User: The target is a Tir chaperone protein (CesT) family protein from Succinivibrio.

Target sequence: MNFSKIIKKLSTVLDVELENAGGVCGIEIDGIPVIMQDCNDLILLRSDLGVLPEKNRERILSASLEANYLYQGTGGCTLAINGDTDHLCIQRYDFNERLDSPDDIAIMIQKFVYACKIWKSMLDDTNEQTTENNITKKENSLFESGIMP

Starting antibody Fv, numbered sequentially along each chain: VH: DVQLQESGPSLVKPSQTLSLTCSVTGDFLIAFSISWIRKFPGNRLEYMGYVNLFDVERYNPSLKSRISITRDTSKNQYYLDLNSVTTEDTATYYCANFFLDYWGQGTLVTVSA VL: DIVLTQSPATLSVTPGNSVSLSCRASQSVSNNLHWYQQKSHESPRLLIKAASTRESGIPSRFSGSGSGTDFTLSINSVETEDFGMYFCQQSKRRIKTFGGGTKLEIK

Predicted structure:
Amino acid sequence: MNFSKIIKKLSTVLDVELENAGGVCGIEIDGIPVIMQDCNDLILLRSDLGVLPEKNRERILSASLEANYLYQGTGGCTLAINGDTDHLCIQRYDFNERLDSPDDIAIMIQKFVYACKIWKSMLDDTNEQTTENNITKKENSLFESGIMP
Amino acid sequence: DVQLQESGPSLVKPSQTLSLTCSVTGDFLIAFSISWIRKFPGNRLEYMGYVNLFDVERYNPSLKSRISITRDTSKNQYYLDLNSVTTEDTATYYCANFFLDYWGQGTLVTVSA
Amino acid sequence: DIVLTQSPATLSVTPGNSVSLSCRASQSVSNNLHWYQQKSHESPRLLIKAASTRESGIPSRFSGSGSGTDFTLSINSVETEDFGMYFCQQSKRRIKTFGGGTKLEIK
């Protein structure tokens, strides 16, 4: 089954129109941006989970590498850093020949999205803590200086 | 498959610390954020808080500084400590994953003199 | 603090009839509302996630609807195995809250 047929079957399963744009298809599921890419006999799923925070960075990197070991912590995915954006990303390959039925395609997407949601929720928790701390520091500084906008 | 199992004492005296363990086996992805929930005798459910793989902790404000949820990465175990308990803390305690689609069996803890 | 109010507190039904359970949120939770079943001496079981999405393995007689503040769990043709407690739960906040529950019992 080629990429265009996989996308057409997925479009039917999700009841949405999907477009194969030069071997790439994007969709958002449960707030997760999913990009599907044609790699001939393989389909690549990938998602950008967001900014890799400065705080707790070593713990996050260590945990991500440990999770990649035997794919046990990623649900069969690979965690990676986009060196150009410094974002944490998640990706997986699947064989086109194993995606013959609409049910198999739906299961692939559901498992990928579930893994994305778990890792994104933890990343967002860290980023929200950093944002909350920075806002609190700025507000306290304004009060201490006595200068009003 | 993932399995969550609560363990600890079934009887705790008032003013002591209630300490429970959640052991997780199987799919470790489910276990990266573990929540504690309790059910009081009147069938009221209360979400207590969670800890995740990045050591972020969030607690129900009603429990304030009495609660601590921690984890041991080497043993895939998660701990609940509830300080200064009273008879009102008598409940069935559950651990569950962050999205609450996987739950342990629960353990009844009675607080009584 | 998001309060979930379930009604009725108890619902008596003859097997084979259909029922609807209500959950009202004190403020909008969008579609971040989930339904659980808990039978005696069992752990809560997720039935419906995100207001209307049936969890894998849940019979098609269960369905959810609503958004924002008003949500409904429907059970078509209640079976004897369906009796027990039903809870709604919001996930708009990281500290979740549960409704007070509806007891579904045999008439």

Advisor: All structures here, and all verdicts on whether binding rises, falls or holds, are computed rather than measured.

User: Do VH phenylalanine 32 to tyrosine and VL arginine 94 to leucine together make the starting design a weaker binder?

Advisor: Yes, it is predicted to be weaker. In CDR-H1, VH Tyr32 keeps the target's Gly73, Trp119 and Met122 but loses Ile118. In CDR-L3, VL Leu94 touches target Phe143 but cannot replace arginine's salt bridges to Asp125 and Glu128. Either loss could matter.

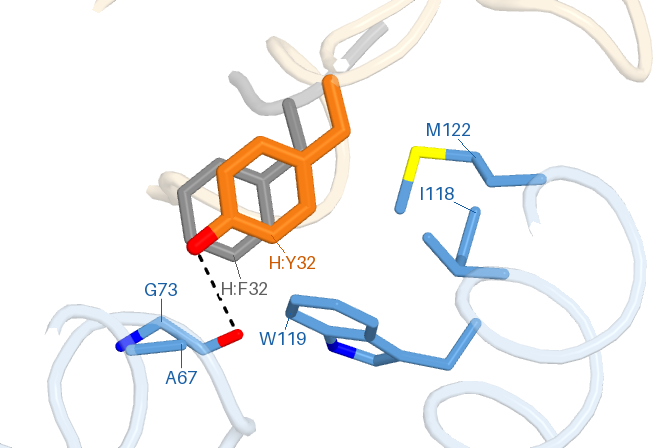
VH phenylalanine 32 to tyrosine near target Ile118, Trp119 and Met122, with the old side chain gray, the new orange and target residues blue. The close-ups each come from a single predicted structure, whose polar contacts are dashed; the description keeps to bonds found in a majority of the models.

User: Assess whether VL arginine 94 to valine alone damages binding.

Advisor: It does; predicted binding suffers badly. The mutant has no reliable docking position. Valine is short and uncharged, so losing the salt bridges to target Asp125 and Glu128 is the likely cause.

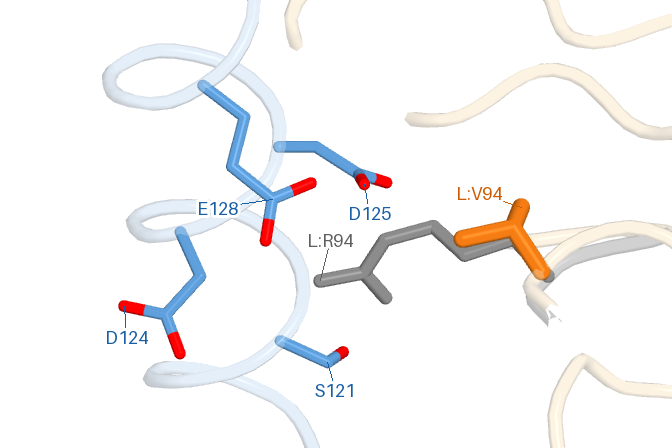
VL arginine 94 to valine, overlaid on the earlier pose near target Asp125 and Glu128.

User: Does VH asparagine 52 to tyrosine with leucine 53 to glutamate bring about stronger binding?

Advisor: No, predicted binding weakens sharply, and the pose becomes uncertain. In CDR-H2, VH Asn52 normally hydrogen-bonds to target Asp125, while VH Leu53 rests against Ala63, Trp119 and Met122. Burying a charge on that hydrophobic patch may be costly, though the tyrosine could contribute too.

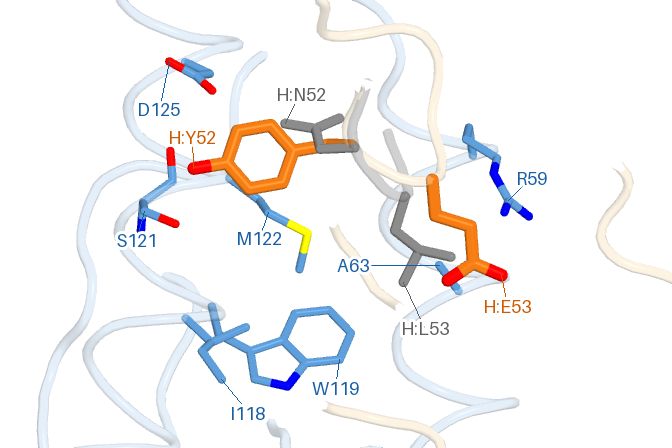
VH asparagine 52 to tyrosine and leucine 53 to glutamate, overlaid on the earlier pose near target Trp119, Met122 and Asp125.

User: Predict the consequence of VH tyrosine 102 to tryptophan for target engagement.

Advisor: Probably no change in predicted engagement. Either ring at this CDR-H3 position only grazes target Tyr114, so the extra bulk seems to add little. The starting design remains the current lead.

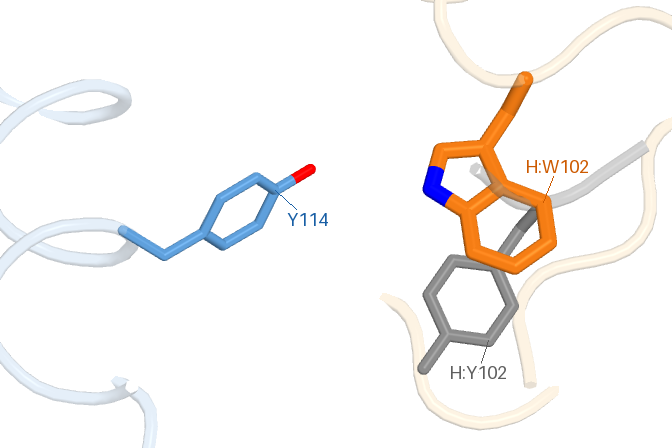
VH tyrosine 102 to tryptophan beside target Tyr114.

User: Classify the mutant combining VH phenylalanine 54 to tyrosine and arginine 58 to serine as affinity-enhancing, affinity-reducing or neutral.

Advisor: Strongly affinity-reducing, by prediction. No dependable pose emerges. In the current lead, VH Phe54 nestles among target Ile60, Ala63, Trp119 and Met122, and VH Arg58 pairs with Asp125 and Glu128. The mutant adds a hydroxyl to a greasy pocket and removes a complementary charge; their effects cannot be separated.

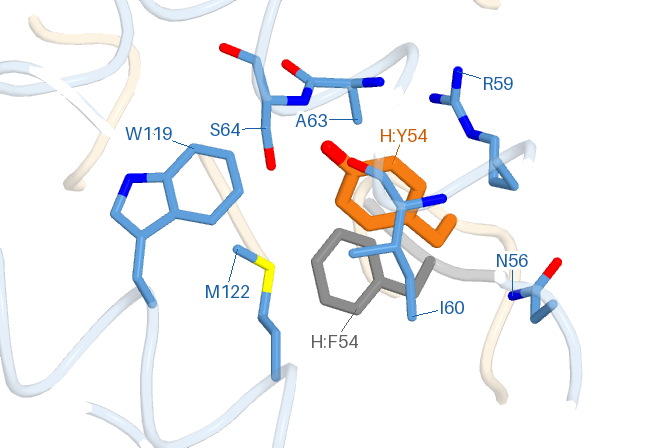
VH phenylalanine 54 to tyrosine, overlaid on the earlier pose near target Ile60, Ala63 and Trp119.

User: Would VH arginine 58 to tyrosine with phenylalanine 99 to tyrosine make a weaker binder?

Advisor: Yes, a weaker one is expected. VH Tyr58 lies against target Asp125 without arginine's salt bridges. VH Tyr99 keeps Ile118 but loses the target's Tyr114 and Lys117, and VH Phe32 also slips off Ile118. Both charge pairing and packing appear to suffer.

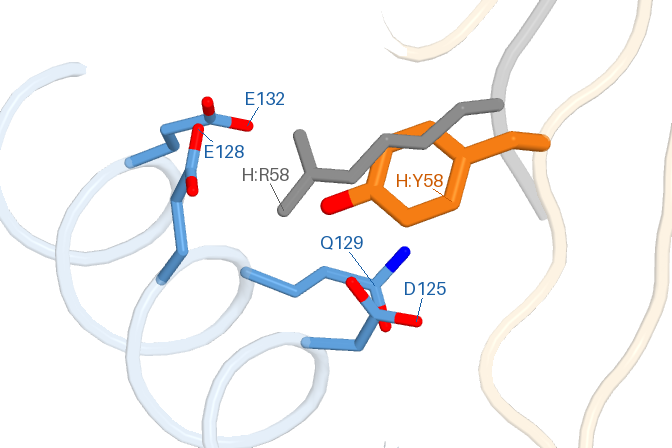
VH arginine 58 to tyrosine near target Asp125 and Glu128.

User: Does VH phenylalanine 54 to aspartate with phenylalanine 99 to tryptophan damage binding?

Advisor: It does, severely, in the prediction. The mutant cannot be placed with confidence. Aspartate seems ill suited to the hydrophobic pocket around target Ile60 and Trp119, and tryptophan may crowd Tyr114, Lys117 and Ile118.

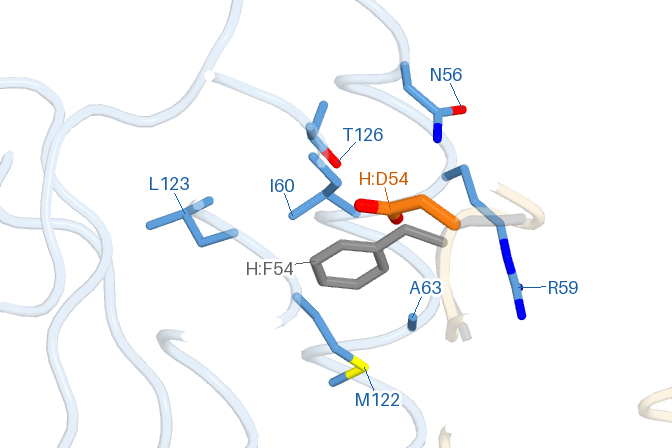
VH phenylalanine 54 to aspartate, overlaid on the earlier pose near target Ile60, Ala63 and Met122.

User: Does VH asparagine 52 to tryptophan with asparagine 97 to phenylalanine strengthen binding?

Advisor: No, modelled binding weakens. VH Trp52 keeps contact with target Met122 and Asp125 and adds Ile118 and Ser121, but VH Phe97 forfeits the hydrogen bond to Tyr114. The pose shifts, pulling CDR-H1 off target Gln72, Ala115 and Ile118, which may outweigh the gains.

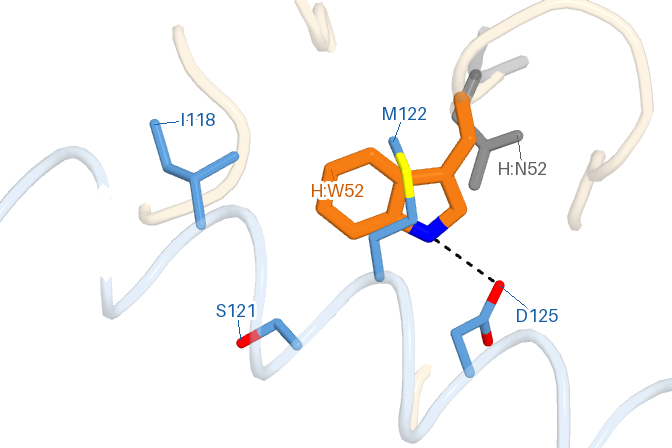
VH asparagine 52 to tryptophan near target Ile118, Ser121, Met122 and Asp125.

User: What does VH valine 56 to phenylalanine do to engagement?

Advisor: Weaker engagement is predicted. The ring keeps target Gln129 and trades Asp125 for Asn56 and Thr126. The pose moves, and backbone hydrogen bonds rearrange: VH Leu53 loses target Arg59, while VH Phe54 switches from target Asn56 to Arg59. The larger side chain seems to displace the loop.

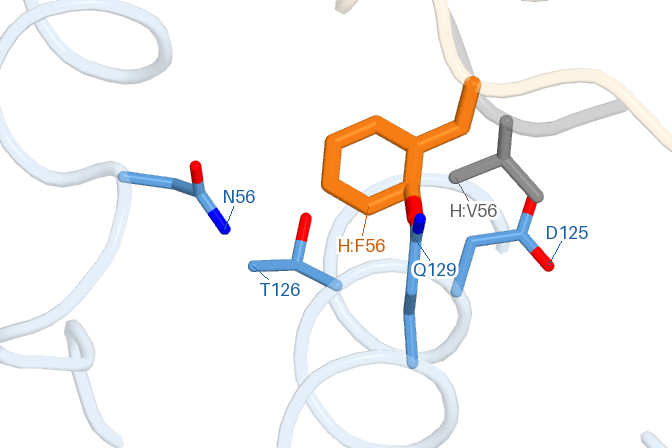
VH valine 56 to phenylalanine near target Asn56, Thr126 and Gln129.

User: How would you classify VH isoleucine 30 to tyrosine with aspartate 101 to glutamate?

Advisor: Affinity-enhancing, as computed. VH Tyr30 packs against target Tyr114, as isoleucine does. The longer VH Glu101 keeps the hydrogen bond to Tyr114 and adds packing, and VH Leu29 now reaches that ring too. Enclosing it more fully plausibly helps, though neither mutation can be credited alone. This mutant becomes the current lead.

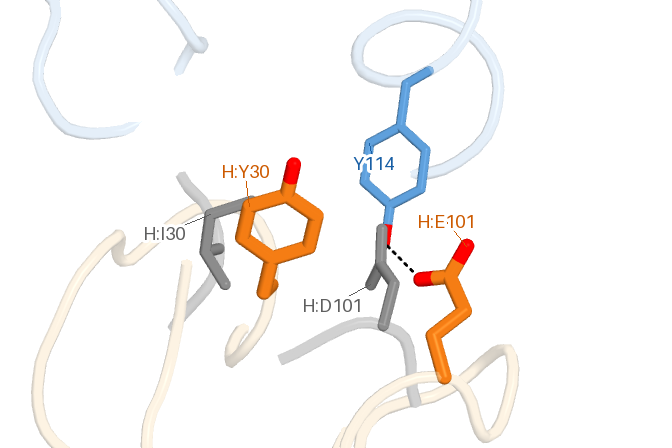
VH isoleucine 30 to tyrosine and aspartate 101 to glutamate around target Tyr114.

User: Is binding weaker with VH phenylalanine 99 to isoleucine and VL arginine 94 to proline?

Advisor: Yes, far weaker by prediction, with no trustworthy pose. Proline cannot form salt bridges to target Asp125 and Glu128, echoing the valine mutant, and isoleucine may cover Tyr114, Lys117 and Ile118 less well than a ring.

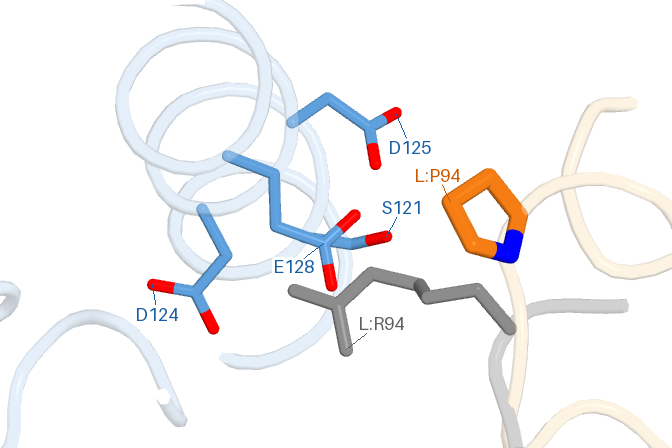
VL arginine 94 to proline near target Asp125 and Glu128.

User: Assess whether VH phenylalanine 98 to glutamate harms binding.

Advisor: It doesn't; predicted binding improves. Where phenylalanine merely leans on target Ser121, glutamate hydrogen-bonds to it, suggesting this spot rewards a polar partner. VL Arg94 also bonds to Ser121, VH Phe54 reaches Leu123, and the VH Glu57 backbone bonds to Gln129. Although VH Phe28 loses target Gln72 and VH Asn52 loses its bond to Asp125, this is the new current lead.

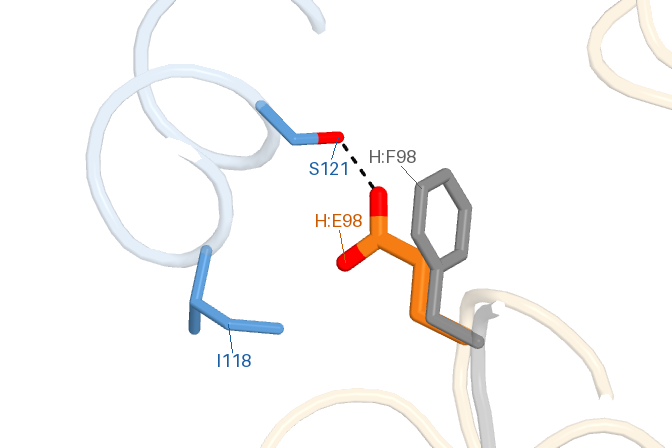
VH phenylalanine 98 to glutamate near target Ile118 and Ser121.

User: Does VH phenylalanine 54 to tryptophan bind more strongly than the current lead?

Advisor: No, computed binding weakens greatly. Tryptophan retains much of the pocket and adds target Leu88 and Thr126, but loses Ala63 and the backbone hydrogen bond to target Asn56. The bigger ring probably cannot seat itself as phenylalanine does.

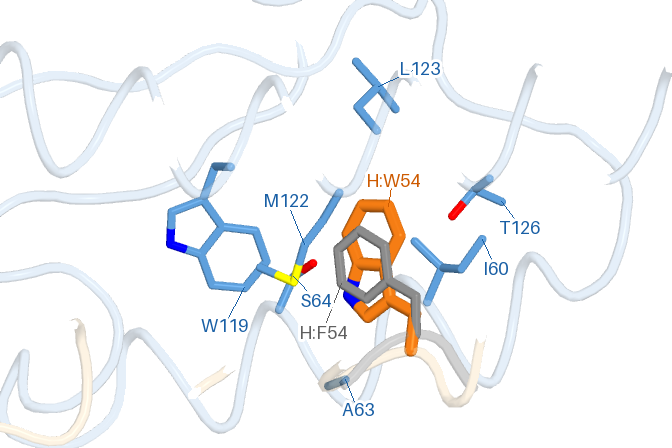
VH phenylalanine 54 to tryptophan among target Ile60, Trp119, Met122 and Leu123.

User: Predict the consequence of VH phenylalanine 28 to leucine with phenylalanine 32 to leucine.

Advisor: Stronger engagement is expected. VH Leu28 touches target Gln72, where phenylalanine has no stable contact in the current lead. VH Leu32 keeps Trp119 and Met122 while exchanging Gly73 for Ile118, which VH Glu98 now also touches. Smaller hydrophobic side chains may fit more snugly here. The pair is carried forward.

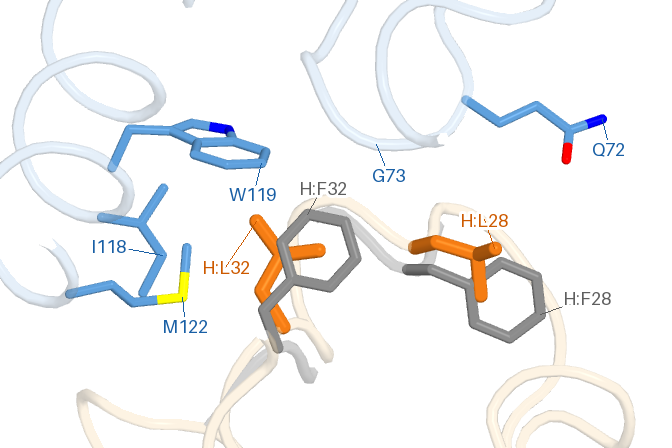
VH phenylalanines 28 and 32 to leucine near target Gln72, Ile118, Trp119 and Met122.

User: How does VH phenylalanine 54 to tyrosine with aspartate 55 to tyrosine affect affinity?

Advisor: It is predicted to be affinity-reducing. VH Tyr54 hydrogen-bonds to target Ser64 but loses Ala63 and the backbone bond to Asn56. VH Tyr55 replaces a salt bridge to target Arg59 with packing, and VH Leu53 loses its backbone bond there. New CDR-H1 contacts with target Gln72 and Gly73 apparently do not compensate.

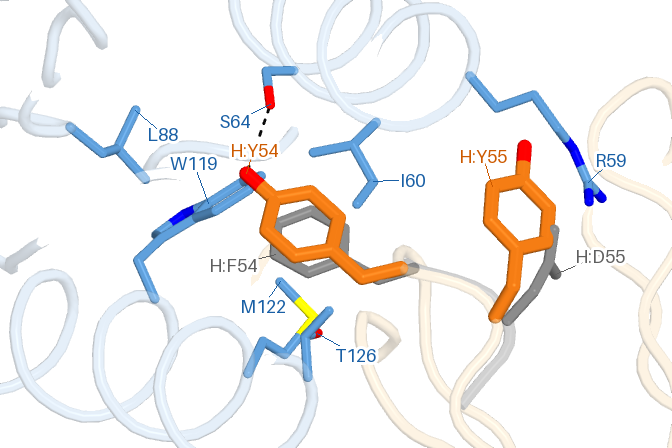
VH phenylalanine 54 and aspartate 55 to tyrosine near target Arg59, Ser64 and Trp119.

User: Would VH leucine 32 to serine with glutamate 98 to arginine make a weaker binder?

Advisor: Not weaker, just about equivalent in the prediction. VH Ser32 keeps target Met122 but loses Ile118 and Trp119. VH Arg98 gives up Ile118 and the hydrogen bond to Ser121, but forms salt bridges with Asp125 and Glu132. Charge pairing may offset the lost packing. The current lead stands.

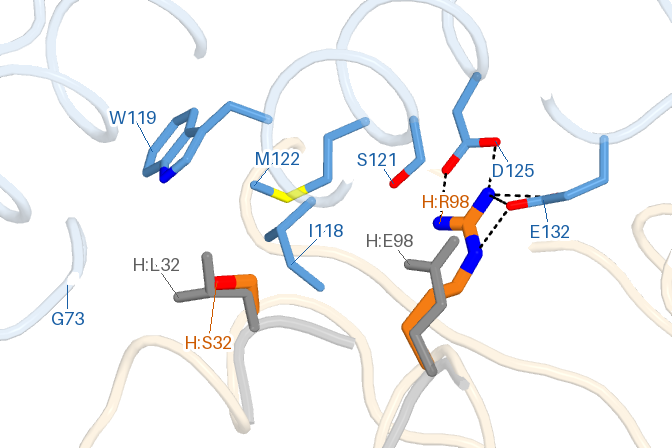
VH leucine 32 to serine and glutamate 98 to arginine near target Met122, Asp125 and Glu132.

User: Which design is best overall?

Advisor: The one carrying VH Leu28, Tyr30, Leu32, Glu98 and Glu101. It is predicted to bind far better than the starting design, with a confidently modelled interface.

Final sequence: VH: DVQLQESGPSLVKPSQTLSLTCSVTGDLLYALSISWIRKFPGNRLEYMGYVNLFDVERYNPSLKSRISITRDTSKNQYYLDLNSVTTEDTATYYCANEFLEYWGQGTLVTVSA VL: DIVLTQSPATLSVTPGNSVSLSCRASQSVSNNLHWYQQKSHESPRLLIKAASTRESGIPSRFSGSGSGTDFTLSINSVETEDFGMYFCQQSKRRIKTFGGGTKLEIK

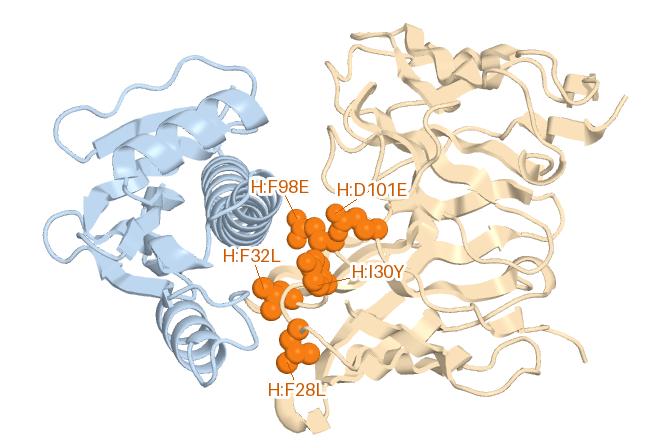
The final complex, with the target pale blue, the binder pale orange and mutated side chains as orange spheres.

User: What does this target want from a binder?

Advisor: The predictions favor well-fitted hydrophobic side chains on its helical surface: leucines at VH 32 and 53 against target Trp119 and Met122, phenylalanine at VH 54 in the pocket by Ile60 and Ala63, and phenylalanine at VH 99 over Lys117 and Ile118. Target Tyr114 is best surrounded, with packing from VH Leu29 and Tyr30 and hydrogen bonds from VH Asn97 and Glu101.

They also favor arginines at VL 94 and VH 58 facing the target's acidic Asp125, Glu128 and Glu132, aspartate at VH 55 opposite Arg59, and a polar partner such as VH Glu98 for Ser121.

They disfavor removing those arginines, placing charge at VH 53 or 54, and enlarging VH 54 or 56. The clearest warnings, each from a single mutation, concern VL 94, VH 54 and VH 56; the others rest on paired changes.